The target is the epoxyqueuosine reductase QueH from Chloroflexota.

Target sequence: MSILLHCCCGPCTAYVVGWLREHDHEITGFWYNPNIHPFTEHQKRLESMQALAKGMSLPLMIAEGYEMVDYFRVVVGHEGVRCPECYRLRLERTARVAGEKGFRVFSTTLLISPYQDQGLIREMGERAGRENGVEFYHQDFRHGFRESQRVSRELGLYHQRYCGCLYSEWERYGVTTQVQSSVVHGSRLANGKGTKGRRHKGTEARRLKAEPRT

Starting binder sequence: GEDEFIKKMAKLFKEQAPKMDDEEIDKFAKKQVKKFFKKNGDDDDESEEEKKRKLRRFMYMMNGFFYVIIQKNN

Folding the sequences together gives this model.
């Protein structure tokens, strides 16, 4: 029985597909990621995914349309807690396509990420499956994350520098790049023994840096 | 063992890149398998079956990555 597998990134998919095939599953990939911005970044990730799919002999379905507007409509007003909406959009669409195309089972490469809520993904995947008459296949793939990312980087493959959405990019890079901080450690916190440099004004030091995620 | 997997991986790579020099493919496959064994050689609680499963997963993943590498060079 073939599993329809939502693919959030190439390196993660390569690991998950290998695992599923060793456990005697047949897989068709499904690309639907309205959360990846800007469009040029979406295209770079999609191109990398398409090349990996060819190398793995993985049939890959690509959703029509980018659907960025749908993403922003569900996160407006809830940007600080946006990730559950991002899971829901992708899981619901995958479950619907699975039902429409005659797959009995679907899953997602989101389950590889140590930065995502494993339990919530399971809950939302199972709900989306029930609503569409298909089964959500839950497996904790987090044991593959470090290896997939390490090997991908060592080989010089396309490196994803943030989870994918503009909010995650801003959290990763948008406080100020000079903040890497040749000056930041000069904030006065601490030890008092030496003079610490000071962050300058501006205004708020929104130094929140999110590590890149799938 | 290790030599068997090196040969299997090199065979898969040669099928993907028949015009690439066989010695280059053999070196790349050997390098990747040796890195795998160095990274996983200190897990003494794993059965041999578990080690074989991990290696097969690694081979599937590497087959995909190798394709991307050779497409960049074409």
């Amino acid at each position: 029985m073939s599993i329809l597998l939502h693919c959030c990134c190439g390196p993660c998919t390569a690991y998950v597909v290998g695992w599923l095939r060793e456990h005697d599953h047949e897989i068709t990939g499904f690309w639907y990621n309205p959360n990846i911005h800007p469009f040029t970044e979406h295209q770079k990730r999609l191109e990398s995914m398409q090349a990996l799919a060819k190398g793995m002999s993985l049939p890959l379905m690509i959703a029509e349309g980018y659907e960025m507007v749908d993403y922003f409509r569900v996160v407006v007003g809830h940007e600080g807690v946006r990730c559950p909406e991002c899971y829901r959009l992708r899981l619901e669409r995958t479950a619907r396509v699975a039902g429409e195309k005659g797959f009995r089972v679907f899953s997602t490469t989101l389950l590889i990420s140590p930065y995502q809520d494993q339990g919530l993904i399971r809950e939302m995947g199972e709900r989306a499956g029930r609503e569409n008459g298909v089964e959500f296949y839950h497996q904790d793939f987090r044991h593959g994350f470090r290896e997939s990312q390490r090997v991908s980087r060592e080989l010089g493959l396309y490196h994803q520098r943030y989870c994918g959405c503009l909010y995650s990019e801003w959290e990763r890079y948008g406080v100020t790049t000079q903040v890497q901080s040749s000056v930041v450690h000069g904030s006065r916190l601490a030890n008092g023994k030496g003079t610490k440099g000071r962050r300058h004004k501006g205004t708020e030091a929104r130094r929140l840096k999110a590590e890149p995620r799938t | 063992g290790e030599d068997e997997f090196i040969k299997k991986m090199a065979k898969l790579f040669k099928e993907q890149a028949p015009k690439m020099d066989d010695e280059e493919i053999d070196k790349f496959a050997k390098k990747q398998v040796k890195k795998f064994f160095k990274k996983n050689g200190d897990d003494d609680d794993e059965s041999e079956e578990e080690k074989k499963r991990k290696l097969r997963r690694f081979m599937y993943m590497m087959n995909g990555f190798f394709y991307v590498i050779i497409q960049k060079n074409n």

All structures and effects on binding described here are computed predictions, not laboratory measurements.

## Design 1: position 58

Changing F to I at position 58 gives a design that ranks worse than the starting binder, our first baseline. The binder's F58, in helix 3, only grazes target E147, so its contacts do not explain the loss. With I58, the binder cannot be placed reliably on the target.

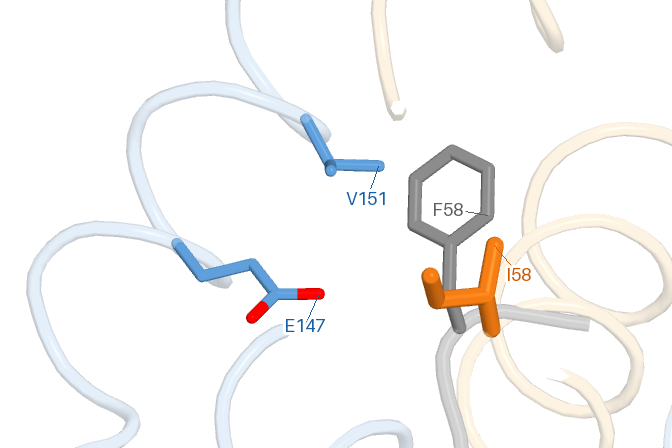
F to I at position 58, with the old side chain in gray, the new one in orange, and target E147 and V151 in blue. Dashes in these pictures mark polar contacts in a single prediction; the discussion ignores those that don't recur across predictions.

## Design 2: position 57

With R to Y at position 57, the binder is predicted to bind worse. Its R57, also in helix 3, lies against target G18 and W19 and forms a salt bridge with E22. Tyrosine gives up the charge and adds a rigid ring that may fit poorly, though the new complex is too uncertain to tell.

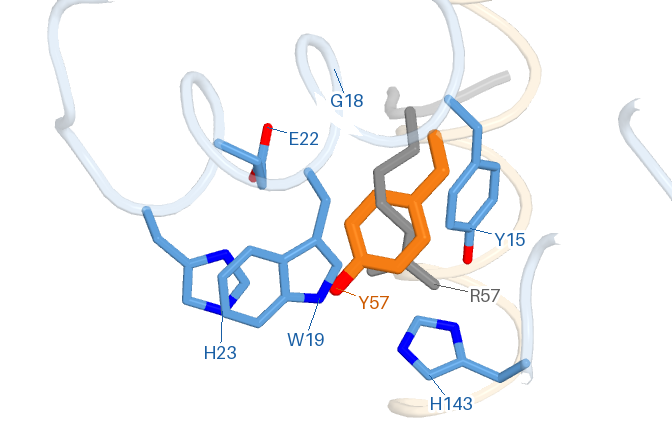
R to Y at position 57, near target Y15, G18, W19 and E22.

## Design 3: position 61

The change from M to R at position 61 ranks worse. The binder's M61 reaches from helix 3 into a patch formed by target A14, Y15, E147, S148 and V151. No dependable binding arrangement emerges for arginine, plausibly because its charge is costly to bury in these largely nonpolar surroundings.

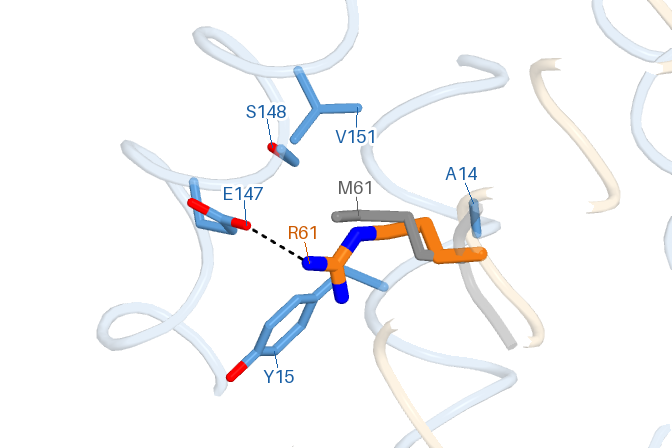
M to R at position 61, among target A14, Y15, E147, S148 and V151.

## Design 4: positions 35 and 57

Together, K to E at position 35 and R to I at position 57 are predicted to bind better. In binder helix 2, K35 had a salt bridge with target E154, whereas E35 has no lasting partner. The binder's I57 gives up the salt bridge to target E22 but rests against that residue, keeps G18 and W19, and adds Y15. Binder Y67 also gains a hydrogen bond to target K54.

A branched hydrocarbon may suit this aromatic patch better than arginine does, but neither change is tested alone. Both enter the baseline.

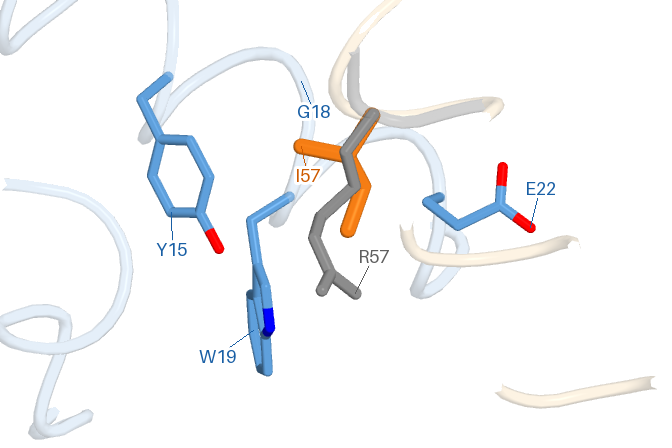
R to I at position 57, beside target Y15, G18, W19 and E22.

## Design 5: positions 57 and 65

This design combines I to R at position 57 with F to I at position 65, and it ranks far worse. In the baseline, F65 of binder helix 3 sits in a mostly hydrophobic pocket of target P11, A14, L52, V151, S152, L155 and L157. The new contacts cannot be read with confidence. Isoleucine may underfill the pocket, and losing the binder's I57 may add to the cost.

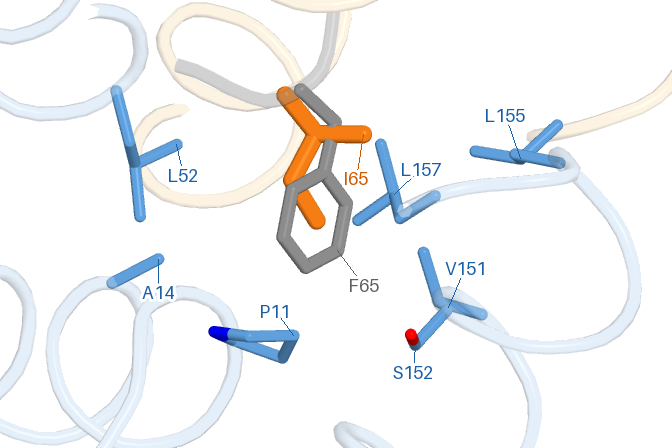
F to I at position 65, with target residues including P11, L52, V151 and L155.

## Design 6: positions 56 and 65

Pairing R to M at position 56 with F to W at position 65 leaves the ranking about the same. The binder's M56 still touches target E22, without arginine's salt bridge. Its W65 keeps most of the pocket, adding target G10 while losing V151 and S152, and several neighboring contacts shift. The pocket seems to tolerate a larger aromatic ring, although the two changes could offset each other. Neither is kept.

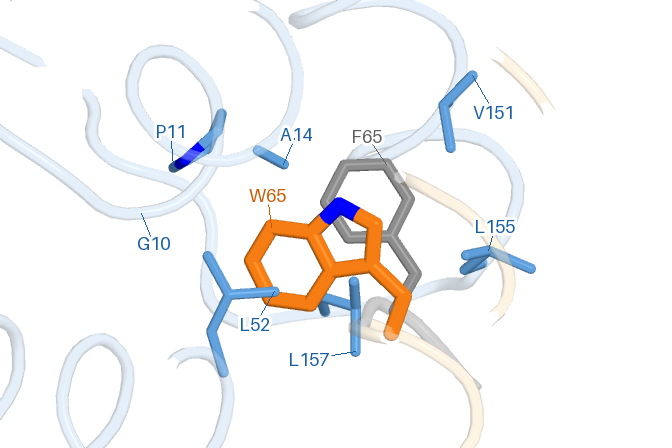
F to W at position 65, with target residues including G10, P11, L52 and L157.

## Design 7: positions 63 and 72

The binder ranks better with N to L at position 63 and K to Q at position 72, both in helix 3. Its N63 had a hydrogen bond to the backbone of target G55. The new L63 only brushes that glycine, and Q16 of binder helix 1 now makes a hydrogen bond there instead. Binder K72 had no persistent contact in the baseline, while Q72 lightly meets the target loop at G156, L157 and Y158.

These modest contacts do not clearly explain the gain or single out either change. Both are carried forward.

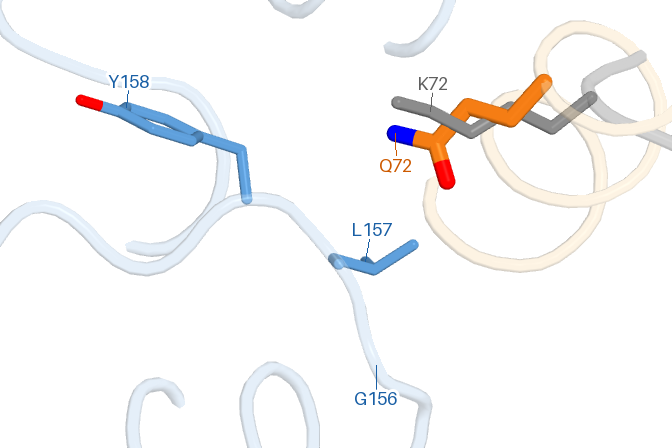
K to Q at position 72, next to target G156, L157 and Y158.

## Design 8: position 65

On its own, F to L at position 65 is predicted to bind far worse. Leucine still reaches target A14, L52, V151, L155 and L157, but no longer P11. Being hydrophobic is apparently not enough here: the pocket probably needs the volume and flat face of a ring.

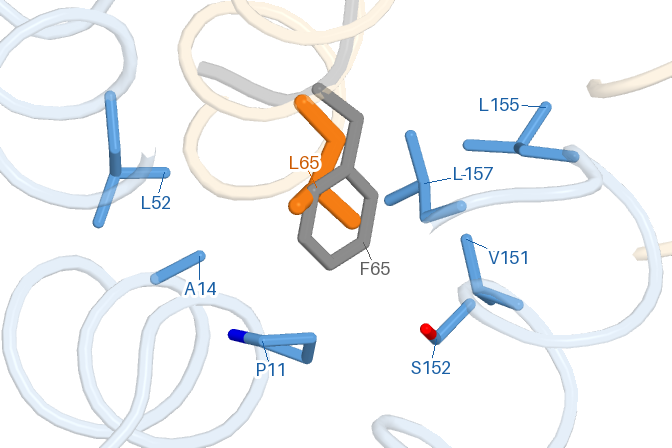
F to L at position 65, with target residues including P11, A14, L52 and L157.

## Design 9: positions 56 and 63

Changing R to K at position 56 and L to N at position 63 makes the design rank worse. The binder's K56 stays against target E22 but forms no salt bridge, despite keeping a positive charge. Its N63 only skims target G55, and the hydrogen bond from binder Q16 to that backbone disappears. Either loss could matter, though design 6 also lacks the salt bridge and holds its rank.

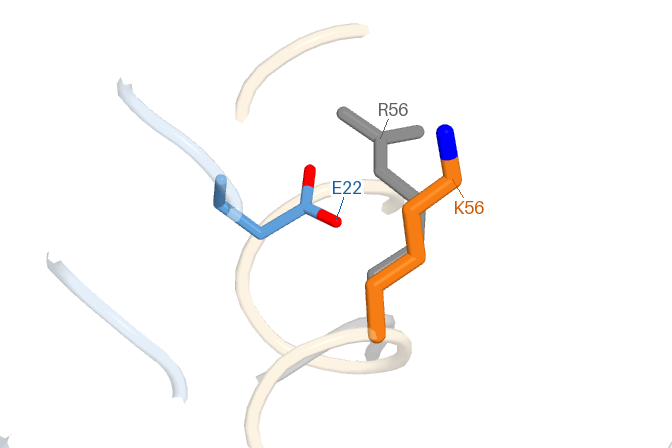
R to K at position 56, beside target E22.

## Design 10: positions 28 and 32

With F to D at position 28 and Q to L at position 32, both in helix 2, the design ranks far worse. The binder's F28 rested on target L155, a contact D28 does not keep. Its L32 now sits against that leucine more fully than Q32 did, but this does not rescue the design. Replacing a ring with a charge beside a hydrophobic surface is a likely cause, though it is not isolated.

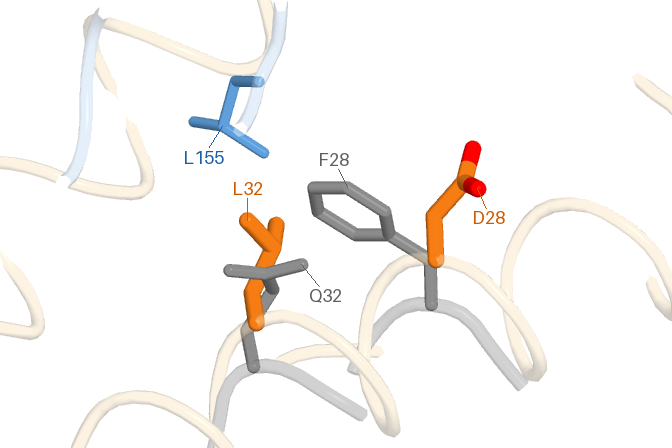
F to D at position 28 and Q to L at position 32, with target L155.

## Design 11: position 39

Predicted binding is essentially unchanged by K to E at position 39. The binder's K39, in helix 2, lies against target R150, bringing like charges together. Glutamate keeps the contact and removes the repulsion, but forms no salt bridge. Water may screen these charges enough that their sign matters little. The baseline keeps lysine.

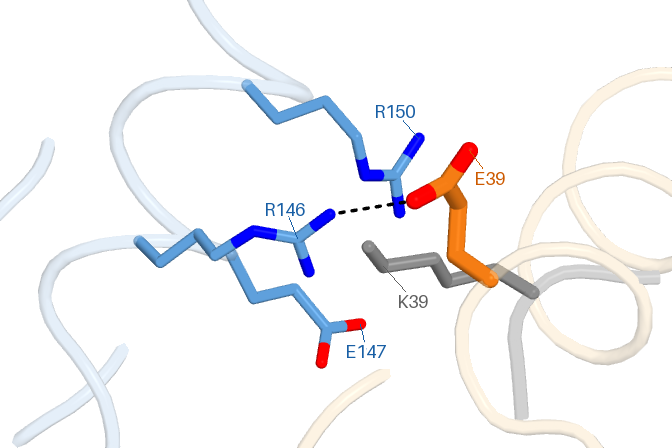
K to E at position 39, near target R146, E147 and R150.

## Design 12: position 67

After Y to G at position 67, the binder is predicted to bind better. Its Y67, in helix 3, lay across target A51, K54 and G55, whereas G67 hardly reaches A51 and G55. Elsewhere, binder Q16, M61 and F65 gain packing against target G55, V151 and S152, respectively.

Glycine usually destabilizes a helix, but removing the bulky ring may let the neighbors settle more closely. This design becomes the baseline.

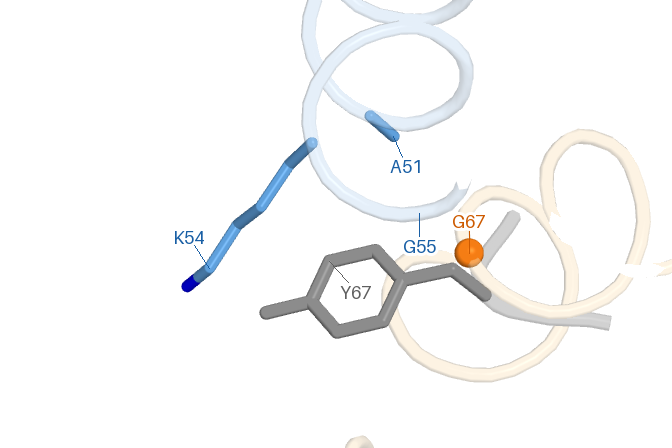
Y to G at position 67, facing target A51, K54 and G55.

## Design 13: positions 65 and 68

The combination of F to L at position 65 and V to I at position 68 ranks worse. The binder's L65 loses target A14, L52 and S152. One helical turn along, its I68 keeps target L52 and L157 and exchanges A51 for S48. Extra bulk next door does not seem to replace the missing ring.

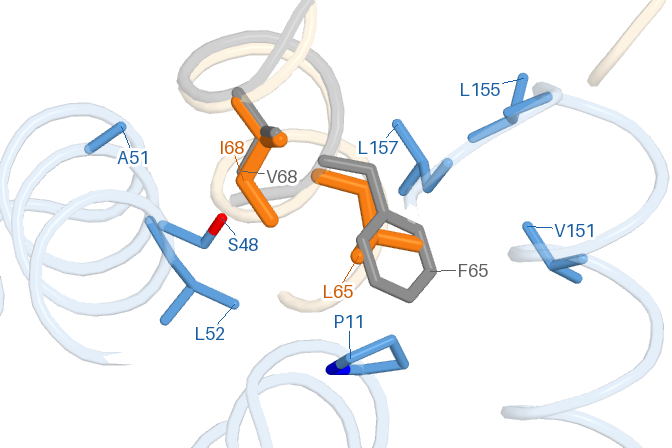
F to L at position 65 and V to I at position 68, with target residues including S48, A51, L52 and L157.

## Design 14: positions 60 and 64

A design carrying Y to R at position 60 and G to V at position 64 is predicted to bind worse. In binder helix 3, Y60 covered target G18 and R21, while R60 turns to a salt bridge with target E22. The binder's G64 sat lightly against target A51, L52, G55 and M56, and V64 presses on the last two. Binder Q16 loses its hold on target G55, although helix 2 gains polar contacts with target R150 and E154.

Valine may crowd a close approach, or the tyrosine's packing may be missed. The new polar contacts do not make up the difference.

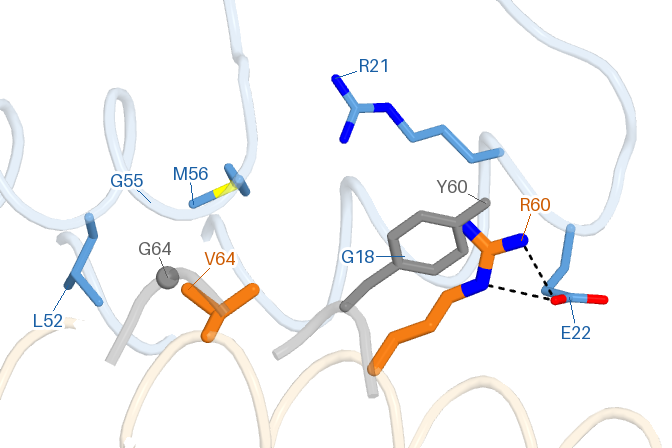
Y to R at position 60 and G to V at position 64, near target G18, R21, E22, G55 and M56.

## Design 15: positions 57 and 65

Here I to M at position 57 accompanies F to L at position 65, and the result ranks worse. The binder's M57 keeps target Y15, W19 and E22 but loses G18. Its L65 holds only target V151, L155 and L157, and its M61 loses target E147 and S148. Given design 8, the leucine is the likelier cause, and methionine's own effect is unknown.

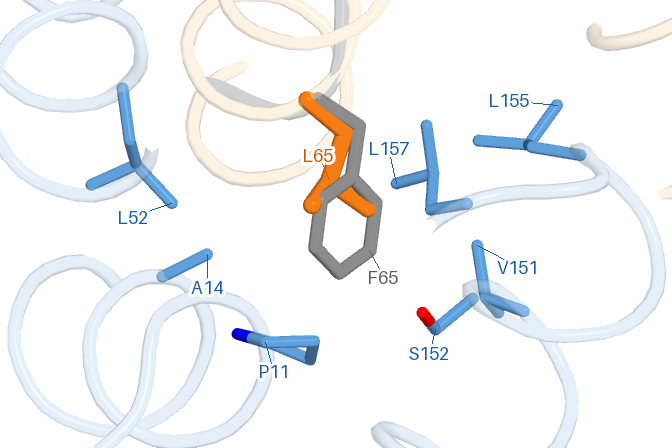
F to L at position 65, with target residues including V151, L155 and L157.

## Design 16: positions 57 and 65

Making I to R at position 57 along with F to L at position 65 yields a binder predicted to bind worse. Its R57 regains the salt bridge with target E22 but loses Y15, while its L65 loses target L52 and S152. Again the pocket appears underfilled, and the baseline stands.

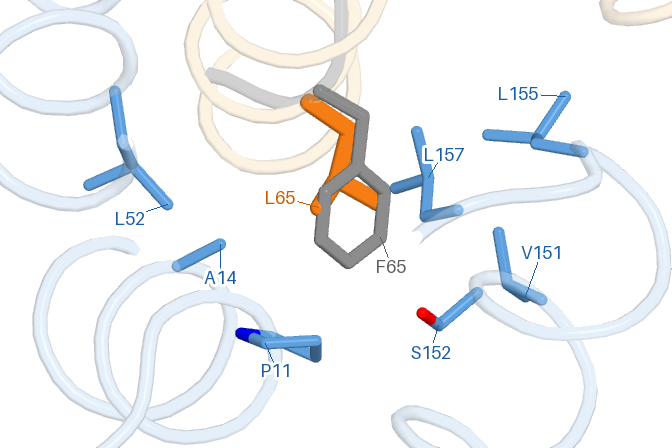
F to L at position 65, with target residues including P11, A14, L52 and S152.

## The resulting binder

Design 12 is the best overall and ranks far better than the start, with a confidently predicted interface. It carries K to E at position 35, R to I at position 57, N to L at position 63, Y to G at position 67 and K to Q at position 72.

Final sequence: GEDEFIKKMAKLFKEQAPKMDDEEIDKFAKKQVKEFFKKNGDDDDESEEEKKRKLRIFMYMMLGFFGVIIQQNN

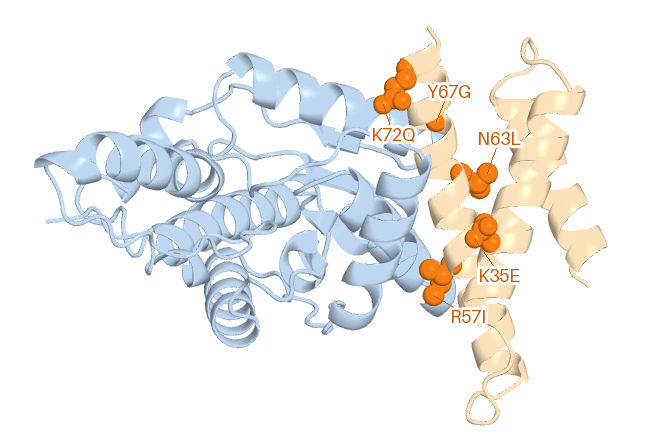
The whole final complex, with the target in pale blue, the binder in pale orange and the side chains that differ from the start as orange spheres.

The predictions favor a binder that presents a mostly hydrophobic face of helix 3. Its center is an aromatic ring at position 65, filling the pocket around target P11, L52, V151 and L157. Phenylalanine serves well, and tryptophan appears tolerated. Around it, the favored designs place M61 between target Y15 and V151, I57 against target Y15 and W19, Y60 over target G18 and R21, and V68 by target L52. Binder F28, M62 and I69 cover target L155. Near target G55, the predictions favor little bulk, with glycine at binder position 67 and possibly 64, and a hydrogen bond from binder Q16 to the target backbone.

They disfavor smaller aliphatic side chains at binder position 65, arginine at 61, tyrosine at 57, isoleucine at 58 and probably aspartate at 28. They also give little reason to trade packing for charge pairs, since close nonpolar fit appears to count for more on this surface than added salt bridges.